# Tuning a helical minibinder against a phosphotransferase IIA component

The starting design was a 63-residue, three-helix minibinder, seated on a helical face of the IIA component of a beta-glucoside-specific phosphotransferase system (PTS) from Bacilli. Every structure and effect on binding described here came from computational prediction, not laboratory testing.

Target sequence: MADNNELTTELDSMAIILHAGNAKSCAFEALKEVKERNTEAFTRKITEAKEEIKLAHRAHAELLRKLSSENRMKEVDLLLVHAEGHLSSTDIAVDMIRELGEIYQWKWSLSNE

Starting design: SGEFSGLSDEEFLERMRAGIKALALGDPEARDYLRRLFEEAARRHPDARDLIEAVRDAVPEDF

Computed backbone of the complex, before any changes:
Amino acid sequence: MADNNELTTELDSMAIILHAGNAKSCAFEALKEVKERNTEAFTRKITEAKEEIKLAHRAHAELLRKLSSENRMKEVDLLLVHAEGHLSSTDIAVDMIRELGEIYQWKWSLSNE
Amino acid sequence: SGEFSGLSDEEFLERMRAGIKALALGDPEARDYLRRLFEEAARRHPDARDLIEAVRDAVPEDF
Repeated sequence: MADNNELTTELDSMAIILHAGNAKSCAFEALKEVKERNTEAFTRKITEAKEEIKLAHRAHAELLRKLSSENRMKEVDLLLVHAEGHLSSTDIAVDMIRELGEIYQWKWSLSNE
Repeated sequence: SGEFSGLSDEEFLERMRAGIKALALGDPEARDYLRRLFEEAARRHPDARDLIEAVRDAVPEDF
């Protein structure tokens, strides 16, 4: 018989993955915008991606706080570990895109001189 | 083990930024360096491989 706490932990881990996936989707859109030299749209999409990453981090922190406060840290499972890895990997990839866009804009400023 | 062994994620981002700037300034070694850097990033972050490869492909062939 499945424990309700196990189901709730799985749903919370899925929320982390969902927000990281939303960030990834925004990051792909940002890449499209920077290649088309749409600076304002690029900035907006990067901001949206970073907001989703913040939501994923908050969901993660809240889950760990809940498990700790309920003395349930032993319930950390492979899905949560996977969600943490996915969030971390997505976070760095979004930062790579932000850096690329800033360098595109710097390069374009050199060309206009 | 390798040329990027022991780098933190922050150090990795610094190397990427420097490499792309070098490419923009015409350094002939920069593109191959960036290719190796992006391959290592994808190995470290398999869950973001598709996005990292998209970043690699977005680096212009000529600035």

Residues belong to the binder unless marked as the target's. On helix 1, Leu13 and Met16 lay against target Met96, Arg17 formed salt bridges with target Glu99 and Glu102, and Lys21, Ala24 and Leu25 met target Trp106. Helix 2 brought Phe38 to target Met96, and the following loop crossed target Ser89. On helix 3, Leu51 and Val55 covered a largely hydrophobic patch around target Ile97.

Each round mutated the best design so far, called the template.

## Round 1: Ile20Met + Ala24Asp + Ala54Ser

Predicted binding after these mutations was greatly reduced. The original residues had touched target Ile103, Trp106 and Phe28, respectively, but the variant could not be placed reliably. Polar groups may have suited the two aromatic surfaces poorly, though no mutation was isolated.

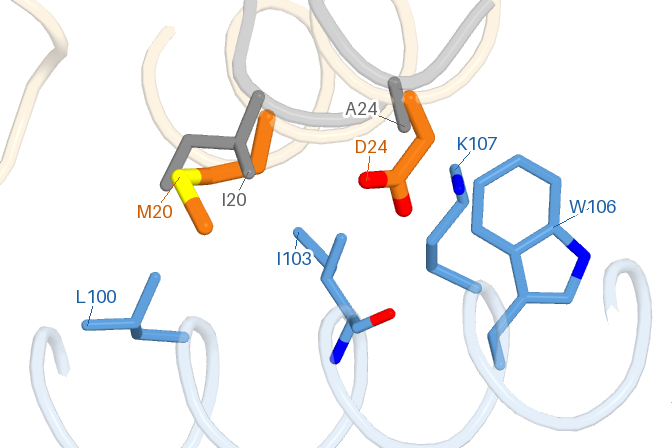
Ile20Met and Ala24Asp laid onto the template's pose near target Ile103 and Trp106, with old side chains gray, new ones orange and target residues blue. Each close-up shows one of several predicted models, with close polar atoms joined by dashes; the text counts only contacts that most of the models share.

## Round 2: Met16Val + Asp50Met + Val55Trp

This variant's modelled grip was far looser than before. Met16 had contacted target Met96 and Glu99, Asp50 had paired with target Lys24, and Val55 had rested on target Leu31 and Ile97. No dependable pose emerged, so the lost charge and tryptophan's bulk were only candidate causes.

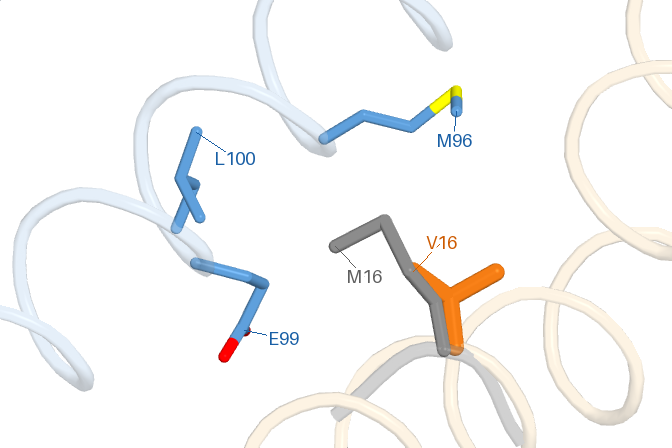
Met16Val laid onto the template's pose beside target Met96, Glu99 and Leu100.

## Round 3: Leu25Phe + Ile52Leu + Val59Gly

The binder bearing these mutations was predicted to fall far short of the template. Leu25 had met target Trp106, Ile52 had met target Met96, and Val59 had grazed target Leu100. The new placement was uncertain; altered packing or a helix loosened by glycine could have contributed.

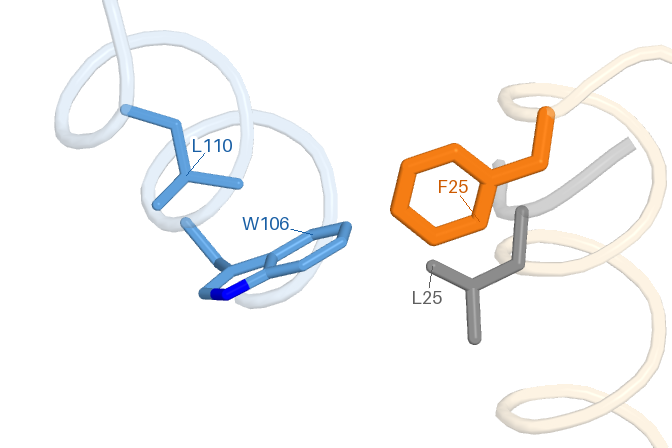
Leu25Phe beside target Trp106 and Leu110.

## Round 4: Ala48Phe + Ala54Pro + Phe63Val

By computation, this combination appeared to compromise binding severely. The replaced residues had touched target Ser89, Phe28 and Lys107, respectively, and the variant found no convincing position. Proline, which lacks a backbone hydrogen-bond donor, may have distorted helix 3.

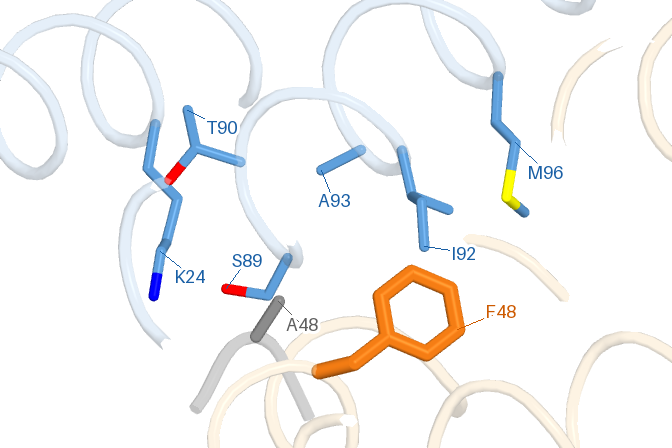
Ala48Phe near target Ser89, Ile92 and Ala93.

## Round 5: Asp32Ala

Predicted binding after Asp32Ala was essentially unchanged. Neither side chain at this helix 2 position made lasting contact with the target, which probably explained the indifference. The starting design remained the template.

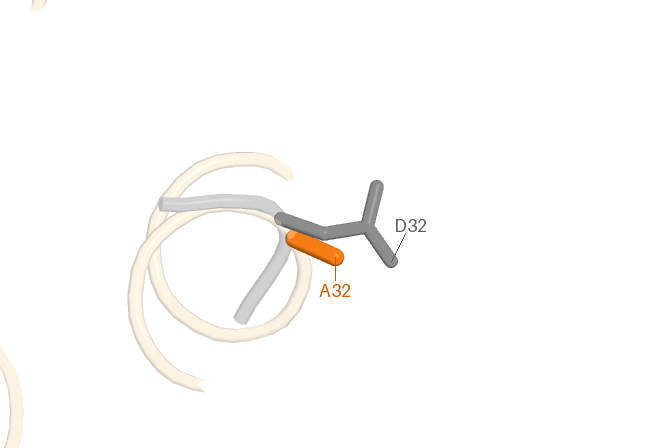
Asp32Ala, with no target residue near enough to draw.

## Round 6: Arg17Gln + Leu51Phe + Ala54His

The variant's computed grip was much looser than the template's, and its pose was unresolved. Neutral glutamine could not reproduce Arg17's salt bridges. Leu51 and Ala54 had both leaned on target Phe28, where two new rings may have caused crowding.

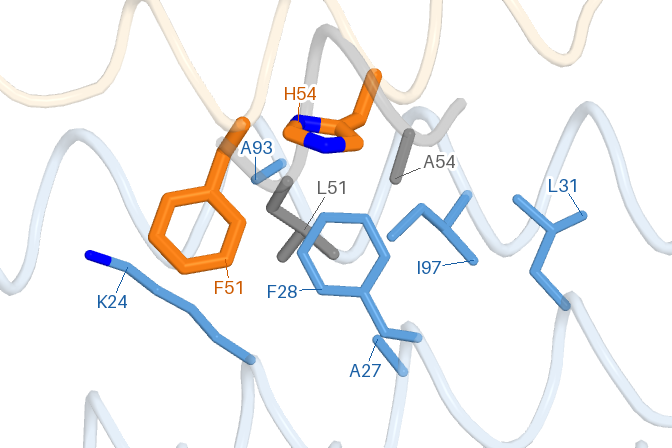
Leu51Phe and Ala54His near target Ala27, Phe28 and Ile97.

## Round 7: Arg17Gln + Ala58His + Val59Ala

This binder substantially underperformed the template in the prediction. Gln17 offered a hydrogen bond to target Glu99 in place of the salt bridges. His58 still touched target Lys35 but lost the backbone hydrogen bond to target Tyr104, while Ala59 only brushed target Leu100 and Tyr104. New contacts from Asp62 apparently did not compensate for the weakened polar interactions.

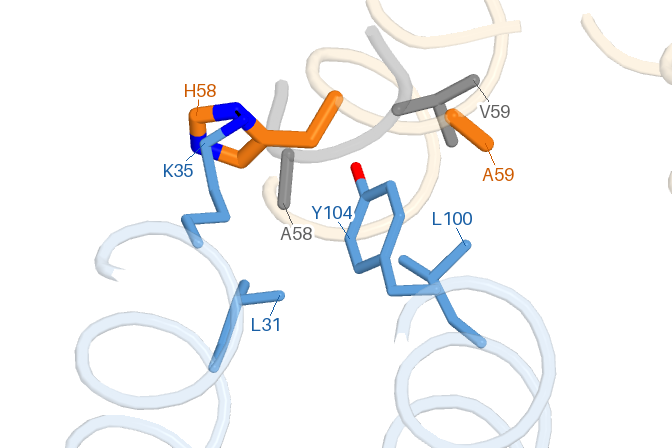
Ala58His and Val59Ala near target Lys35, Leu100 and Tyr104.

## Round 8: Leu13Ala

In the model, Leu13Ala appeared to weaken binding greatly. Leucine had nestled against target Ile92, Asp95 and Met96, whereas alanine made no stable contact. This single truncation suggested that hydrophobic reach at position 13 was important.

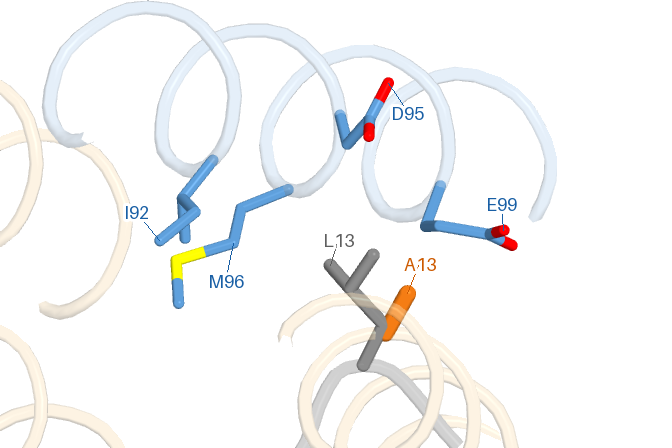
Leu13Ala facing target Ile92, Asp95 and Met96.

## Round 9: Ala24Lys

Predicted binding after Ala24Lys improved, and the variant became the template. Like alanine, lysine lay against target Trp106, where its long, positively tipped chain may have suited the aromatic ring. Changes elsewhere were mixed: Arg17 and Ile20 gained packing against target Glu99, but Arg17 approached the like charge of target Arg98, and Ala54 and Ala58 lost contacts.

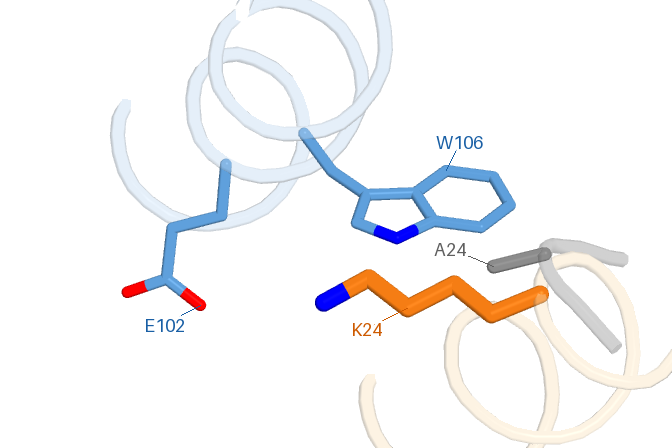
Ala24Lys near target Glu102 and Trp106, with the earlier binder laid onto the variant's pose.

## Round 10: Leu23Glu

The Leu23Glu variant's expected grip was far looser than before. Leucine had rested against target Ile103, and the variant had no trustworthy pose. A carboxylate probably fitted poorly beside that nonpolar side chain.

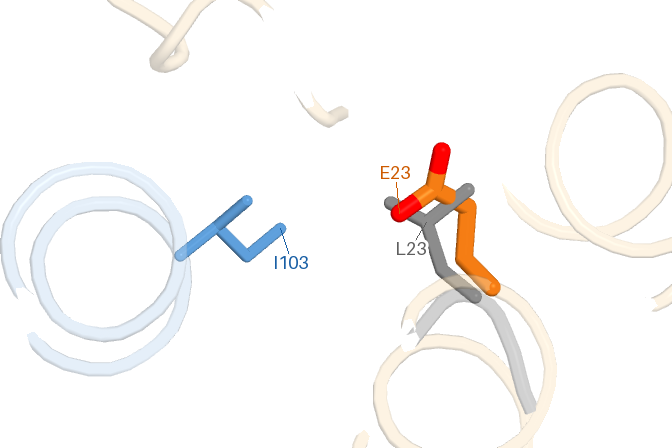
Leu23Glu laid onto the template's pose beside target Ile103.

## Round 11: Phe12Pro + Leu23Lys + Leu51Gln

The binder carrying these mutations was computed to perform far below the template, with no reliable placement. Phe12 had skimmed target Ile92, Leu23 had met target Ile103, and Leu51 had sat among target Ala27, Phe28, Ala93 and Ile97. Either the polar replacements or proline within helix 1 could have been responsible.

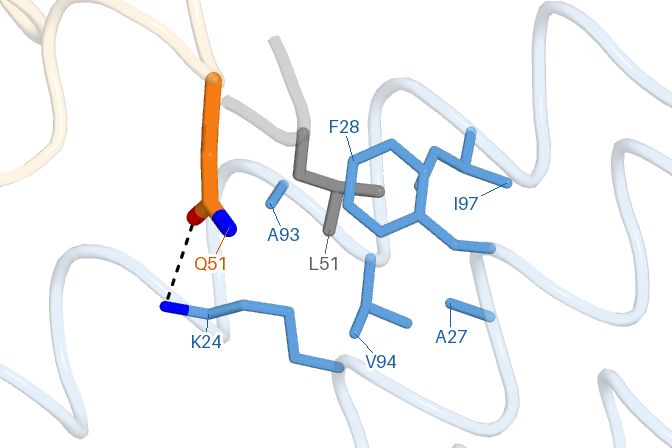
Leu51Gln among target Ala27, Phe28, Ala93 and Ile97.

## Round 12: Lys24Ala + His45Phe + Pro60Met

By prediction, this set appeared to boost binding, and it became the template, undoing round 9's mutation. Phe45 gave up histidine's hydrogen bond to target Ser89 but stayed against target Ser89 and Ile92. Ala24 still touched target Trp106, now joined by Lys21 and Leu25, while Met60 lost proline's contacts with target Ile103 and Tyr104. A more hydrophobic ring beside target Ile92 may have helped, but the credit belonged to the whole set.

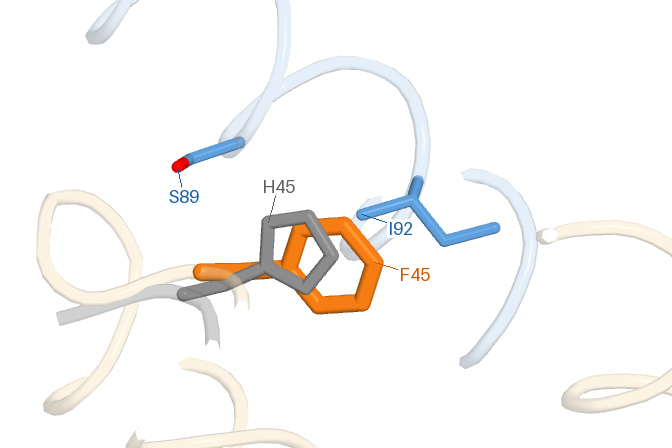
His45Phe beside target Ser89 and Ile92.

## Round 13: Ile20Tyr + Ala58Leu

Modelled binding after this pair was sharply reduced. Tyr20 kept isoleucine's contact with target Ile103, reached target Glu99 and Leu100, and hydrogen-bonded to the backbone of target Met96. Leu58 pressed on target Lys35, which alanine had only grazed. However, Arg17, Ala24 and Asp50 lost packing, so the added bulk may have disturbed the wider fit.

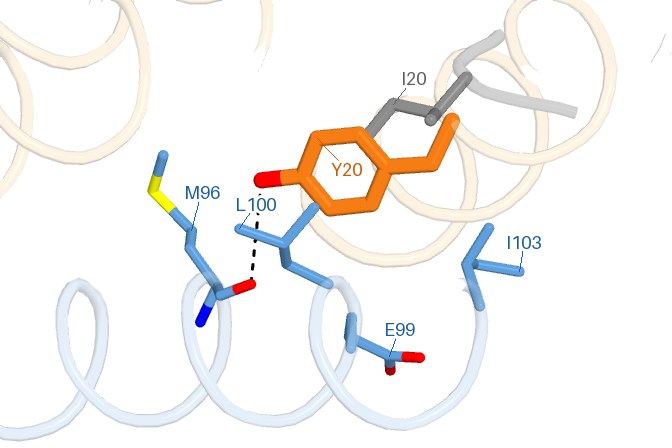
Ile20Tyr near target Met96, Glu99, Leu100 and Ile103.

## Round 14: Lys21Ile + Phe38Leu

This variant's predicted hold was much looser than before. Ile21 lost lysine's contact with target Trp106, and Leu38 scarcely reached target Met96, where phenylalanine had rested. Both replacements may have been too short, although their effects were not separated.

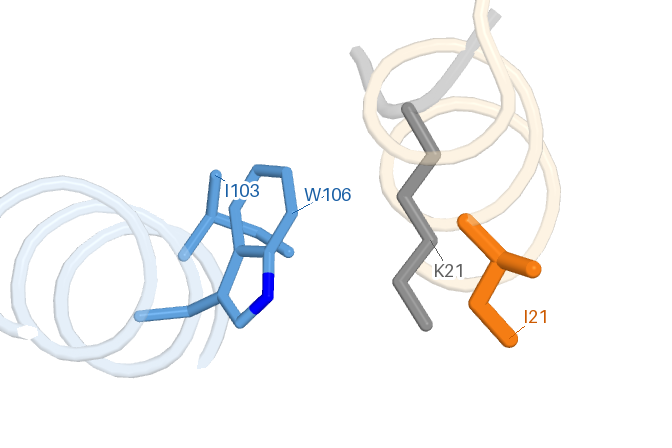
Lys21Ile near target Ile103 and Trp106.

## Round 15: Ile52Leu

The binder bearing Ile52Leu greatly underperformed the template in the model. The side chain's contact moved from target Met96 to target Ala93, and Asp47 lost its hydrogen bond to the backbone of target His86. Because isoleucine and leucine are isomers, shape probably mattered here beyond size or hydrophobicity.

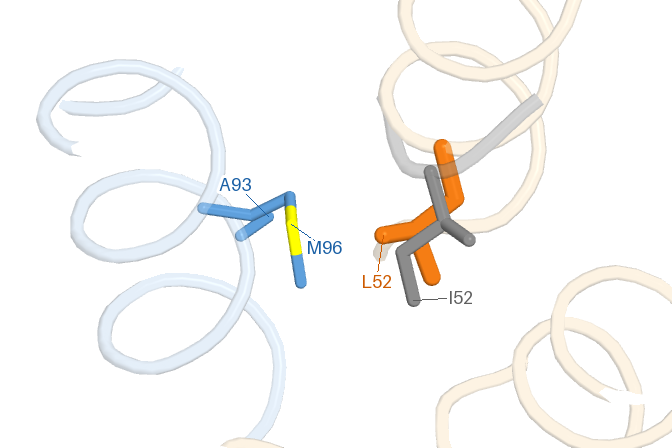
Ile52Leu beside target Ala93 and Met96.

## Round 16: Phe38Lys + Ala48Leu

As computed, these mutations appeared to impair binding severely. Lys38 lost the contact with target Met96, and Leu48 merely brushed target Ala93, whereas alanine had sat on target Ser89. The binder also shifted, perhaps because it had lost a hydrophobic support while gaining bulk in the loop.

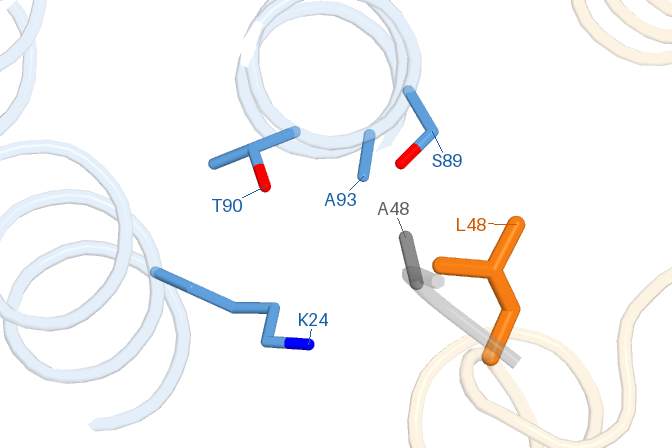
Ala48Leu near target Ser89, Thr90 and Ala93.

## Round 17: Arg44Lys + Glu53Tyr

Predicted binding after this pair improved, and both mutations were kept. Neither position touched the target consistently, before or after, so their own contacts did not explain the gain. The effect may have been indirect: Leu51 gained contact with target Lys24, and Val55 with target Met96 and Leu100.

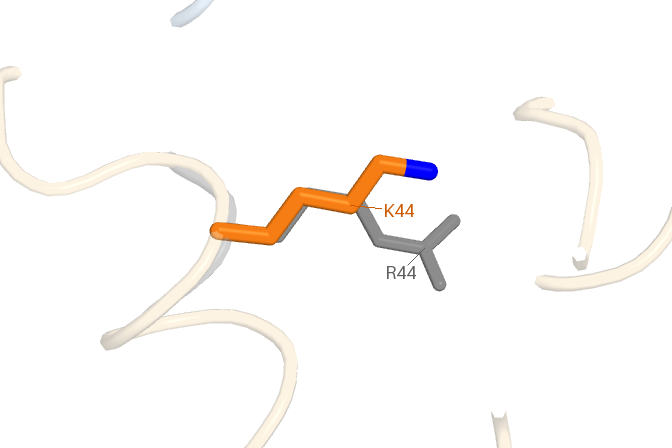
Arg44Lys, with no target residue near enough to draw.

## The final design and what the target wants

The best design came from round 17 and was predicted to bind far better than the start, from which it differed by Arg44Lys + His45Phe + Glu53Tyr + Pro60Met. Its interface was modelled with confidence.

Final design: SGEFSGLSDEEFLERMRAGIKALALGDPEARDYLRRLFEEAARKFPDARDLIYAVRDAVMEDF

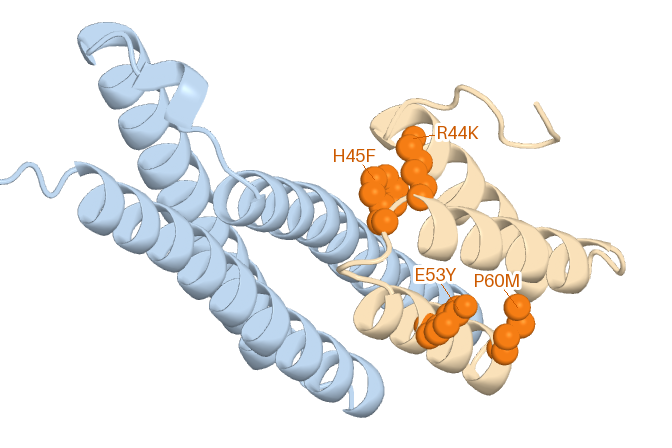
The final complex, with the target pale blue, the binder pale orange and side chains that differ from the start as orange spheres.

The predictions favored closely fitted hydrophobic side chains around target Met96, supplied by Phe12, Leu13, Met16, Phe38, Ile52 and Val55. Single mutations gave the clearest evidence, supporting leucine's reach at 13, isoleucine's branching at 52 and a nonpolar residue at 23, near target Ile103. The preferred design also set Phe45 against target Ile92, Leu51 against target Phe28, Ile20 against target Ile103, and Lys21, Ala24 and Leu25 against target Trp106. Lysine was also accepted at 24.

Complementary charges bordered this core: Arg17 paired with target Glu99, Asp50 with target Lys24, and Glu61 and Asp62 with target Lys35. On the weaker evidence of combined mutations, the predictions favored keeping the charges at 17 and 50 and the ring at 38, and avoiding prolines inside helices, polar replacements at 51, and extra bulk at 20, 48, 54, 55 and 58.